# Designing a helical minibinder against Xanthomonas spore-associated protein A

This site on spore-associated protein A from Xanthomonas presents a binder with mixed chemistry. Its strands display valine, methionine and tyrosine side chains alongside acidic and basic ones, and a neighbouring loop carries two tryptophans. A binder has to cover nonpolar surface while accommodating charged and polar groups that would otherwise be surrounded by water.

Target sequence: MLFGLFGLAHAGAARADGCGGNLIDQKPVSIAGERVGELQLYYNSGNGKNCAVFAHLGSTRGKPLVTSVEVYVCKPNRTNCGVWQWDPWWDRDDGTYAYQAGPVRIDGRDKCVQAMGYLDYKGQTGVAVSGVHCR

Starting binder, 70 residues: DELERKVNEIVDEAVKEIRKHKPISDELVRRAVINVKLDLEDLVGELDVDLSDDDYNDALNRVKEKLKKQ

Predicted starting complex, target first:
Amino acid sequence: MLFGLFGLAHAGAARADGCGGNLIDQKPVSIAGERVGELQLYYNSGNGKNCAVFAHLGSTRGKPLVTSVEVYVCKPNRTNCGVWQWDPWWDRDDGTYAYQAGPVRIDGRDKCVQAMGYLDYKGQTGVAVSGVHCR
Amino acid sequence: DELERKVNEIVDEAVKEIRKHKPISDELVRRAVINVKLDLEDLVGELDVDLSDDDYNDALNRVKEKLKKQ
């Protein structure tokens, strides 16, 4: 049995985004007709955390751009979890990044969570928002 | 039209809210842009209509433009 073909090549290297667990949502951002970024949301049953990254795609990979990712715990009975930045129920990573913002994490056990990503490129702003994911 | 009017309201309400928090940081502008995206997705779902990626991006850029004119 070849470790490199089954586990090692699949398990970690392609996911150098820093999130563990299973991918549960992904939302692209397009600017000028090109997919230039992607929000990814994971859930790790081993530690009960949701984890999000916003990755550059295509022409934006390797370009230092204003990039952010956020993850929130939703209040009950809300259709979205977007909150003004002064709420304490979130984790966020903002910066000028070449490859990704994040990872960011929040406890998702018995919670609903939502993630958002933001990218400035070519004078335009792209935003992705995940669905609401509940445990 | 009705969709355009509601989109304009969402943009204007976000700008109004952010102007309460002067001085307006780049972080606060990003917050406004993200919240407008969320409100537009709710609007699209409520009215059962479509907005293109360009329509979303235009509205988000309008938020940024309006917040530069303090």
């Amino acid at each position: 049995m070849l470790f490199g073909l089954f586990g090692l090549a699949h398990a970690g290297a392609a996911r150098a985004d820093g999130c563990g667990g299973n991918l549960i949502d992904q939302k692209p951002v397009s600017i000028a007709g090109e997919r230039v970024g992607e929000l990814q949301l994971y859930y790790n049953s081993g530690n009960g955390k949701n984890c999000a990254v916003f990755a550059h795609l295509g022409s934006t990979r390797g370009k230092p751009l204003v990039t952010s990712v956020e993850v929130y715990v939703c209040k009950p009975n809300r259709t979205n979890c977007g909150v003004w930045q002064w709420d304490p129920w979130w984790d966020r990573d903002d910066g000028t990044y070449a490859y990704q913002a994040g990872p960011v994490r929040i406890d998702g056990r018995d919670k609903c969570v939502q993630a958002m990503g933001y990218l400035d490129y070519k004078g335009q702003t792209g935003v992705a928002v995940s669905g609401v994911h509940c445990r | 039209d009705e969709l355009e009017r509601k989109v304009n309201e969402i943009v204007d309400e976000a700008v109004k809210e952010i102007r309460k928090h002067k001085p307006i940081s780049d972080e606060l502008v990003r917050r406004a842009v993200i919240n407008v995206k969320l409100d537009l997705e709710d609007l699209v779902g409520e009215l059962d209509v479509d907005l293109s990626d360009d329509d979303y991006n235009d509205a988000l850029n309008r938020v940024k433009e309006k917040l530069k004119k303090q």

All structures here are computed, and each edit's effect is inferred from those predictions rather than measured. Each design makes one edit to the template, meaning the best binder so far, and is compared with it.

## 1. Glu41Gln

Glu41Gln, in the binder's second helix, is predicted to be deleterious. Glu41 rests against target Val129, whereas glutamine only grazes it, and binder Leu38 loses its packing on target Met116. The two side chains are similar in size, so it is unclear why removing the charge loosens this patch. The starting binder remains the template.

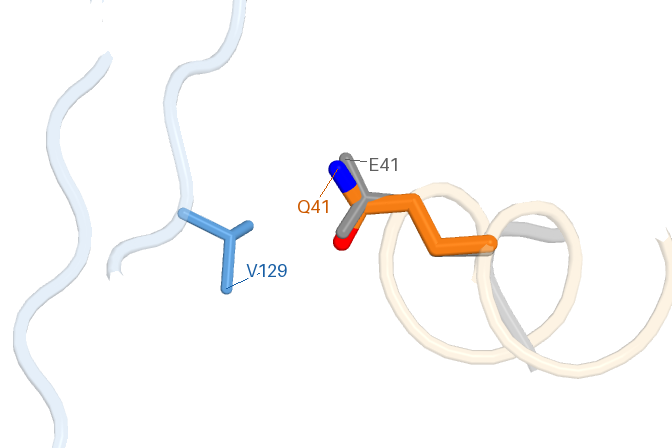
Glu41Gln beside target Val129, with the old side chain in gray, the new one in orange and the target in blue. Here and below, any dashes link polar atoms that lie close in one sampled model; only those that persist from model to model count as bonds in the text.

## 2. Asn61Asp

In the third helix, Asn61Asp is also predicted to be deleterious. Asn61 hydrogen-bonds to target Gln124 and the backbone of Thr125, while aspartate makes only glancing contact there. Binder Leu38 and Glu41 lose packing too. Aspartate lacks the amide's hydrogen-bond donor, which may be what this stretch of the target needs.

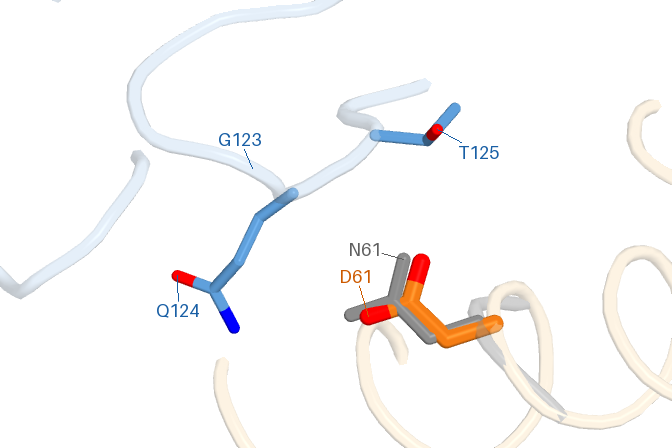
Asn61Asp with target Gly123, Gln124 and Thr125.

## 3. Glu27Arg

The charge reversal Glu27Arg, in the second helix, is predicted to be deleterious. Glu27 forms a salt bridge with target Arg92. Arginine lies against target Trp90 and Arg92 instead, bringing two positive charges together, and binder Arg31 loses its salt bridge to target Glu70. Giving up these charge pairs probably costs more than the new packing returns.

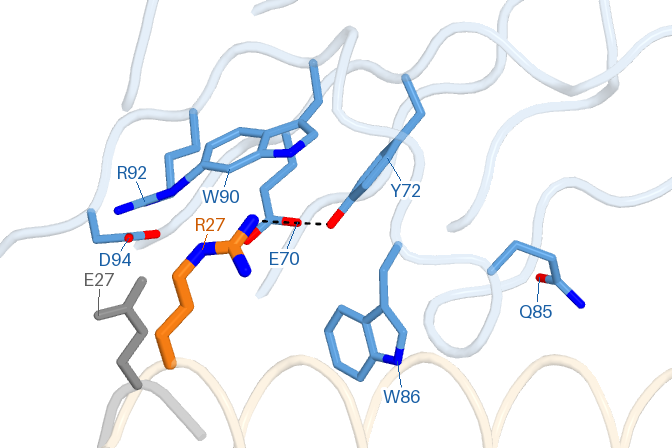
Glu27Arg among target residues including Glu70, Trp90 and Arg92.

## 4. Glu27Leu

At the same position, Glu27Leu is predicted to be strongly deleterious. The binder can no longer be placed reliably, so there are no new contacts to interpret. Leucine cannot pair with target Arg92, and since it is uncharged, the result suggests that losing the acid matters even without added repulsion.

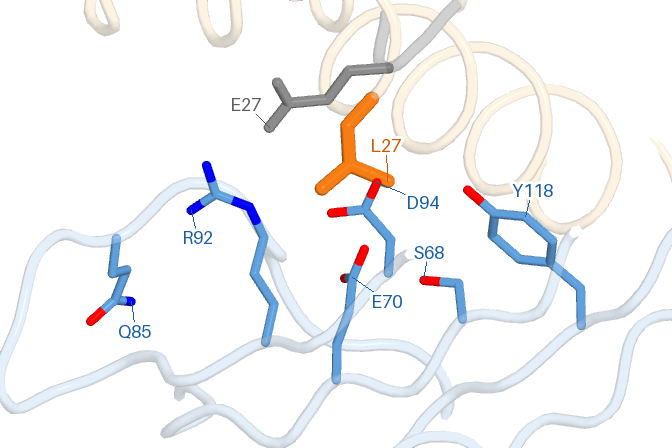
Glu27Leu with target residues including Arg92, Asp94 and Tyr118.

## 5. Asn57Gln

Asn57Gln, in the third helix, is predicted to be beneficial. Asn57 hydrogen-bonds to the backbone of target Ser30. Glutamine, one methylene longer, instead packs against target Gln124 and bonds to the backbone of Thr125, so the extra reach appears to seat the amide on that strand.

Elsewhere, binder Glu17 and Ile18 gain contact with target Trp86, while binder Arg31 releases target Glu70 and Tyr72, and binder Glu41 leaves target Val129. The benefit may therefore be more than local. This design becomes the template.

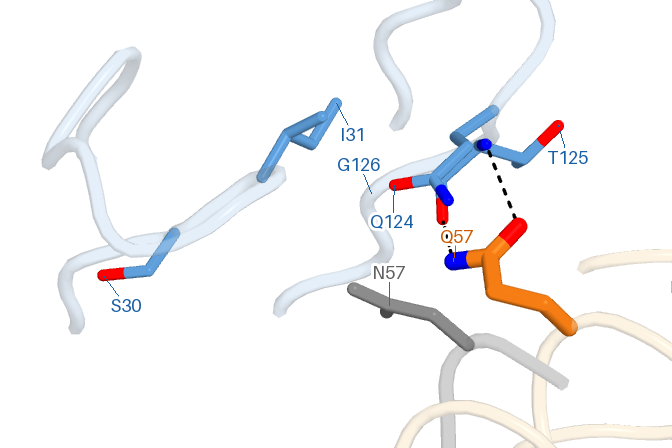
Asn57Gln with target Ser30, Gln124, Thr125 and their neighbours.

## 6. Ile18Tyr

A strongly deleterious effect is predicted for Ile18Tyr, in the first helix. Isoleucine touches both target Trp84 and Trp86, but tyrosine keeps only Trp84, and binder Glu17 also comes away from Trp86. The larger ring may fit poorly against the tryptophan loop, and contacts gained elsewhere do not compensate.

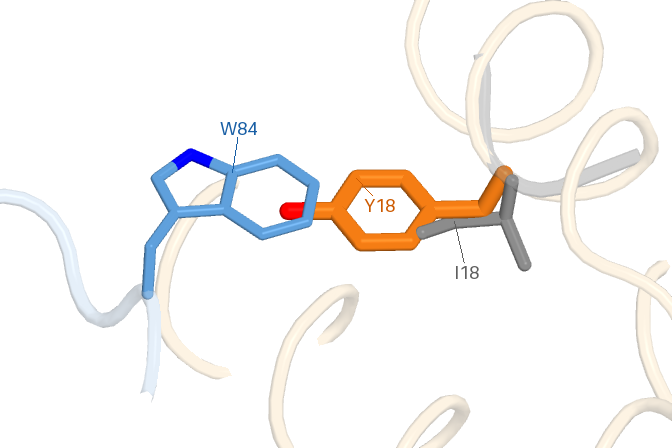
Ile18Tyr beside target Trp84, with the old binder superimposed on the new pose.

## 7. Asp58Glu

Asp58Glu, in the third helix, is predicted to be neutral. Neither acid makes a lasting contact with the target, so lengthening the side chain while keeping its charge plausibly leaves the interface alone. The template keeps Asp58.

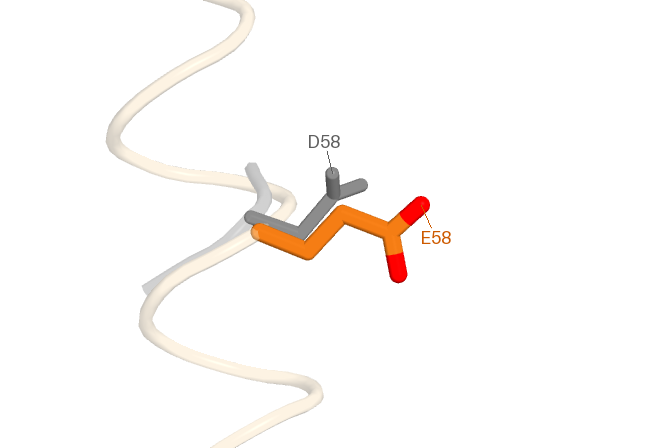
Asp58Glu, with no target residue near enough to be shown.

## 8. Ala14Ile

Ala14Ile, in the first helix, is predicted to be strongly deleterious. Alanine's methyl group sits against target Trp84, yet the bigger isoleucine hardly reaches that ring. Binder Glu17 loses its hydrogen bond to target Trp86, and binder Ile18 its packing there. A branched side chain probably disturbs the helix's close approach to the loop.

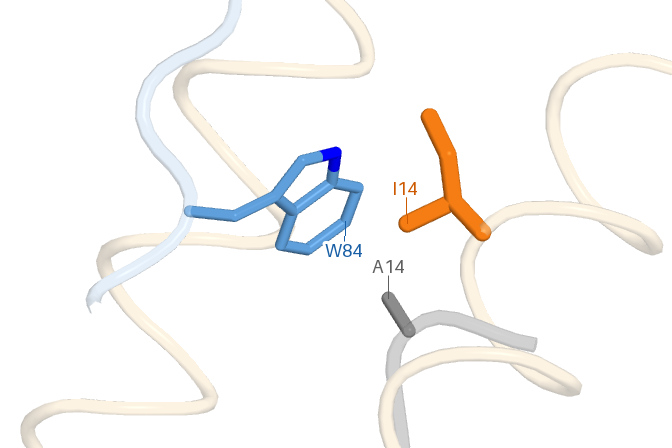
Ala14Ile next to target Trp84.

## 9. Ala32Arg

For Ala32Arg, in the second helix, the prediction is again strongly deleterious. Ala32 only brushes target Trp84, and with arginine no dependable pose emerges. There may be too little room for a long, charged side chain, but the contacts do not establish a cause.

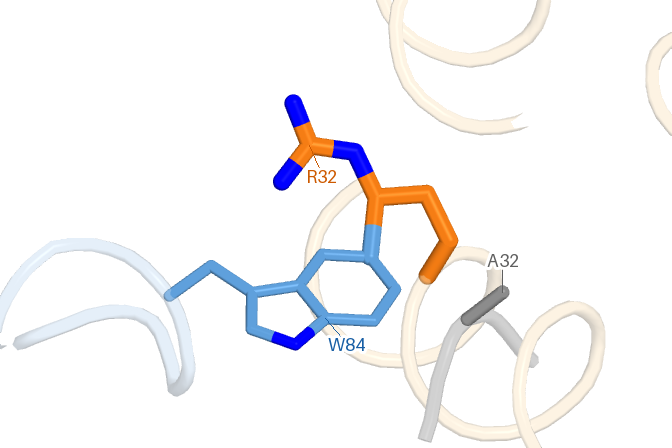
Ala32Arg with target Trp84.

## 10. His21Met

His21Met, in the loop after the first helix, is predicted to be neutral. Methionine lies against target Trp86 as histidine does. Binder Glu17 and Ile18 lose their contacts with that tryptophan at no evident cost, which suggests that similar losses do not by themselves explain designs 6 and 8. His21 stays.

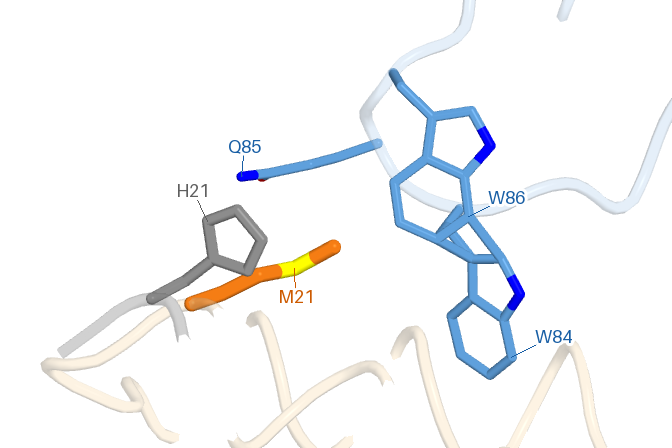
His21Met alongside target Trp84, Gln85 and Trp86.

## 11. Lys64Gln

In the third helix, Lys64Gln is predicted to be strongly deleterious. Lys64 forms a salt bridge with target Asp120 and hydrogen-bonds to target Tyr118 and Thr125. With glutamine, the binder's placement becomes uncertain. A shorter, uncharged side chain probably cannot serve this cluster of oxygen atoms as lysine's ammonium group does.

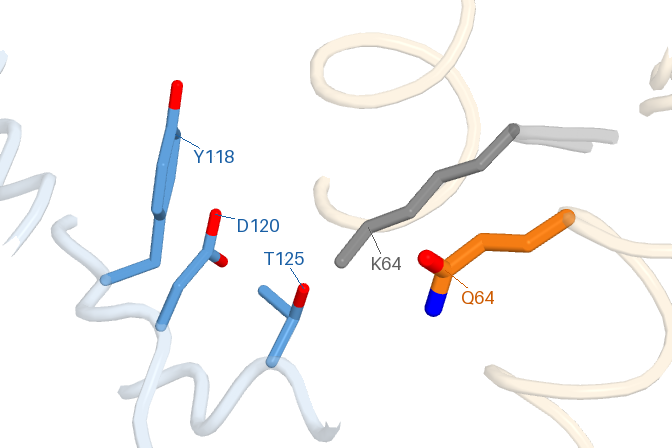
Lys64Gln with target Tyr118, Asp120 and Thr125.

## 12. Asn35Arg

Asn35Arg, in the second helix, is predicted to be strongly deleterious. Both side chains contact target Val83 and Trp84, but only asparagine hydrogen-bonds to the Trp84 backbone. Binder Lys37 also loses its bond to the backbone of target Val127, although binder Arg31 regains its salt bridge to target Glu70. A compact amide seems to suit this loop better than a long cation.

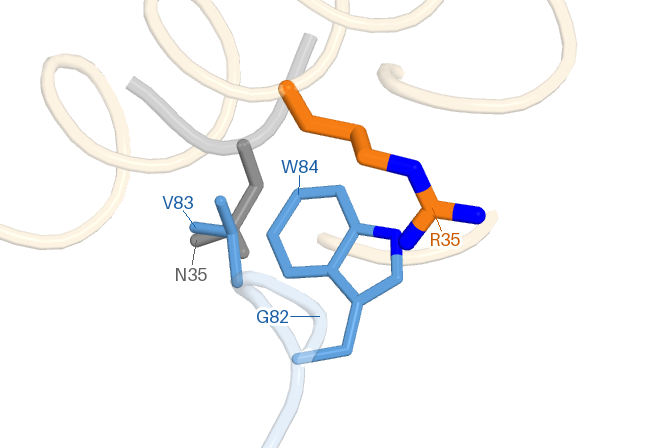
Asn35Arg beside target Gly82, Val83 and Trp84.

## 13. Arg30Trp

The second-helix edit Arg30Trp is predicted to be strongly deleterious. Arg30 packs against target Val66 and Tyr118 while forming a salt bridge with target Asp94. The tryptophan variant yields no trustworthy pose. Either the lost charge or the rigid bulk of the indole could be responsible.

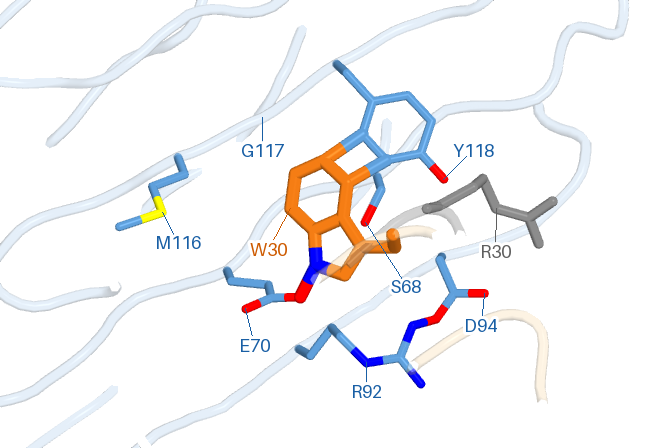
Arg30Trp among target residues including Asp94, Met116 and Tyr118.

## 14. Glu27His

Glu27His, in the second helix, has a strongly deleterious predicted effect. Histidine keeps glutamate's packing against target Arg92 and Asp94 but forms no salt bridge. The binder shifts, and its Lys37 lets go of target Val127. Arginine, leucine and histidine all lack the negative charge, so pairing with target Arg92 is the likeliest requirement here.

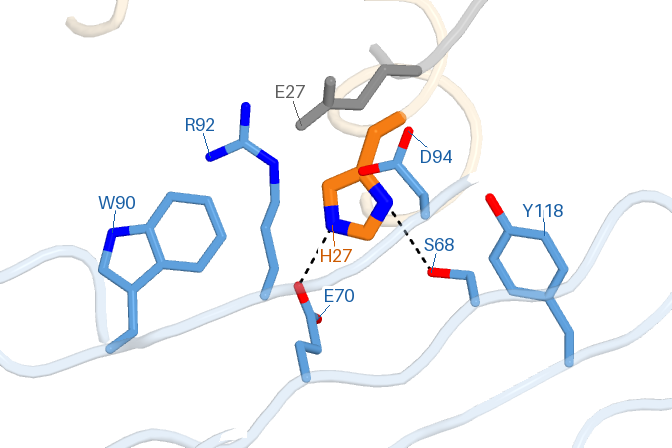
Glu27His with target Arg92, Asp94 and surrounding residues.

## 15. Asn35Tyr

Asn35Tyr, also in the second helix, is predicted to be strongly deleterious. Tyrosine gives up target Trp84, hydrogen-bonds to target Glu70 and packs across a patch that includes Tyr72 and Met116. The pose moves, separating binder Glu27 from its packing on target Arg92. As with arginine, a large side chain here appears to make its contacts at the expense of the wider fit.

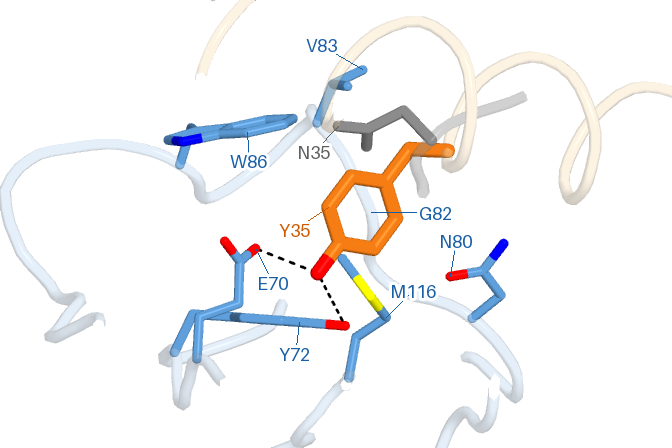
Asn35Tyr among target residues including Glu70, Tyr72, Val83 and Met116.

## 16. Leu60Phe

In the third helix, Leu60Phe is predicted to be beneficial. The template's leucine rests on target Thr125, while phenylalanine spans both Thr125 and Val127. The broad ring probably covers more of this strand's nonpolar surface, and the gain comes despite binder Ala14 losing its packing on target Trp84. This design, which retains Gln57, becomes the template.

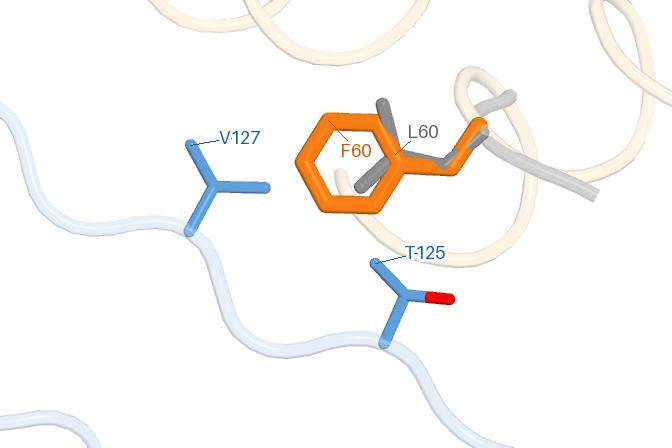
Leu60Phe with target Thr125 and Val127.

## 17. Asp42Glu

A neutral outcome is predicted for Asp42Glu, in the second helix. Aspartate hydrogen-bonds to target Asn80, and glutamate reaches Thr79 as well. The added bond may be offset by the cost of ordering a more flexible side chain. The template keeps Asp42.

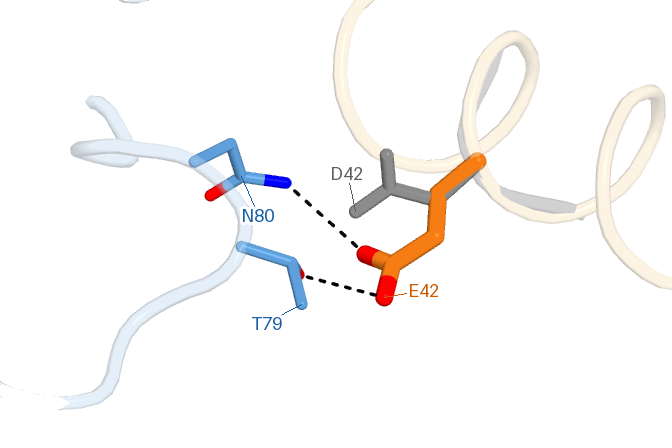
Asp42Glu near target Thr79 and Asn80.

## 18. Leu28Phe

Leu28Phe, in the second helix, is predicted to be neutral. Either residue lies against target Trp86, and the ring finds no new partner. Leucine seems to supply enough nonpolar contact already, and it is retained.

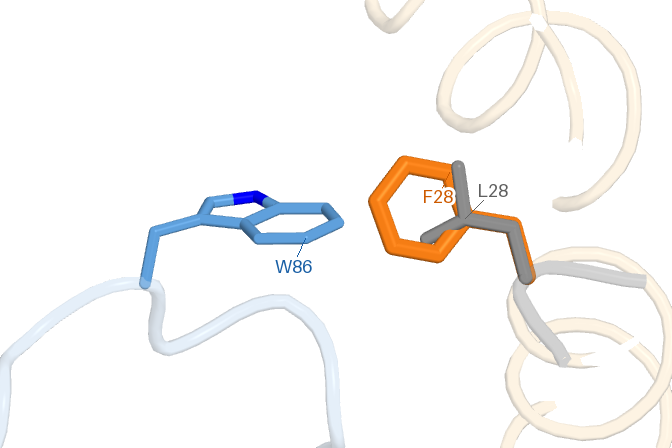
Leu28Phe beside target Trp86.

## The resulting binder

The best binder is design 16, which carries Asn57Gln and Leu60Phe. It is predicted to be far better than the starting binder, and its interface is modelled with confidence.

Final sequence: DELERKVNEIVDEAVKEIRKHKPISDELVRRAVINVKLDLEDLVGELDVDLSDDDYQDAFNRVKEKLKKQ

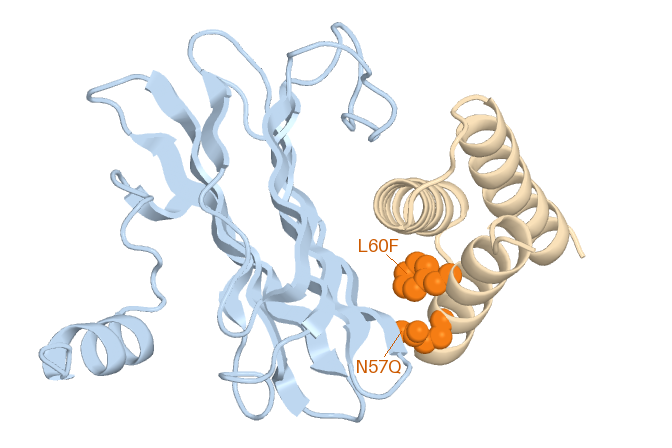
The whole final complex, with the target in pale blue, the binder in pale orange and the side chains that differ from the start as orange spheres.

## What this target wants from a binder

The predictions favor a third helix fitted closely to the target strand from Gln124 to Val127. Glutamine at binder position 57 reaches the strand's backbone, and phenylalanine at 60 covers its side chains. Asparagine is preferred to aspartate at 61, at least in the starting binder.

They also favor keeping complementary charges: binder Glu27 with target Arg92, binder Arg30 with target Asp94, and binder Lys64 with target Asp120. Alongside these, binder Val33, Ile34 and Leu38 cover the target's Tyr118, Met116 and Val129 patch, and binder Lys37 bonds to the backbone of target Val127, though no edit tests those four positions.

Near the target's tryptophan loop, the predictions favor modest size: alanine at binder positions 14 and 32, isoleucine at 18 and asparagine at 35. Positions 21, 28, 42 and 58 each tolerate the one alternative tried, without gain, while glutamate is preferred to glutamine at 41. The main things to avoid are removing a paired charge and adding bulk around target Trp84, even when the larger side chain makes new contacts.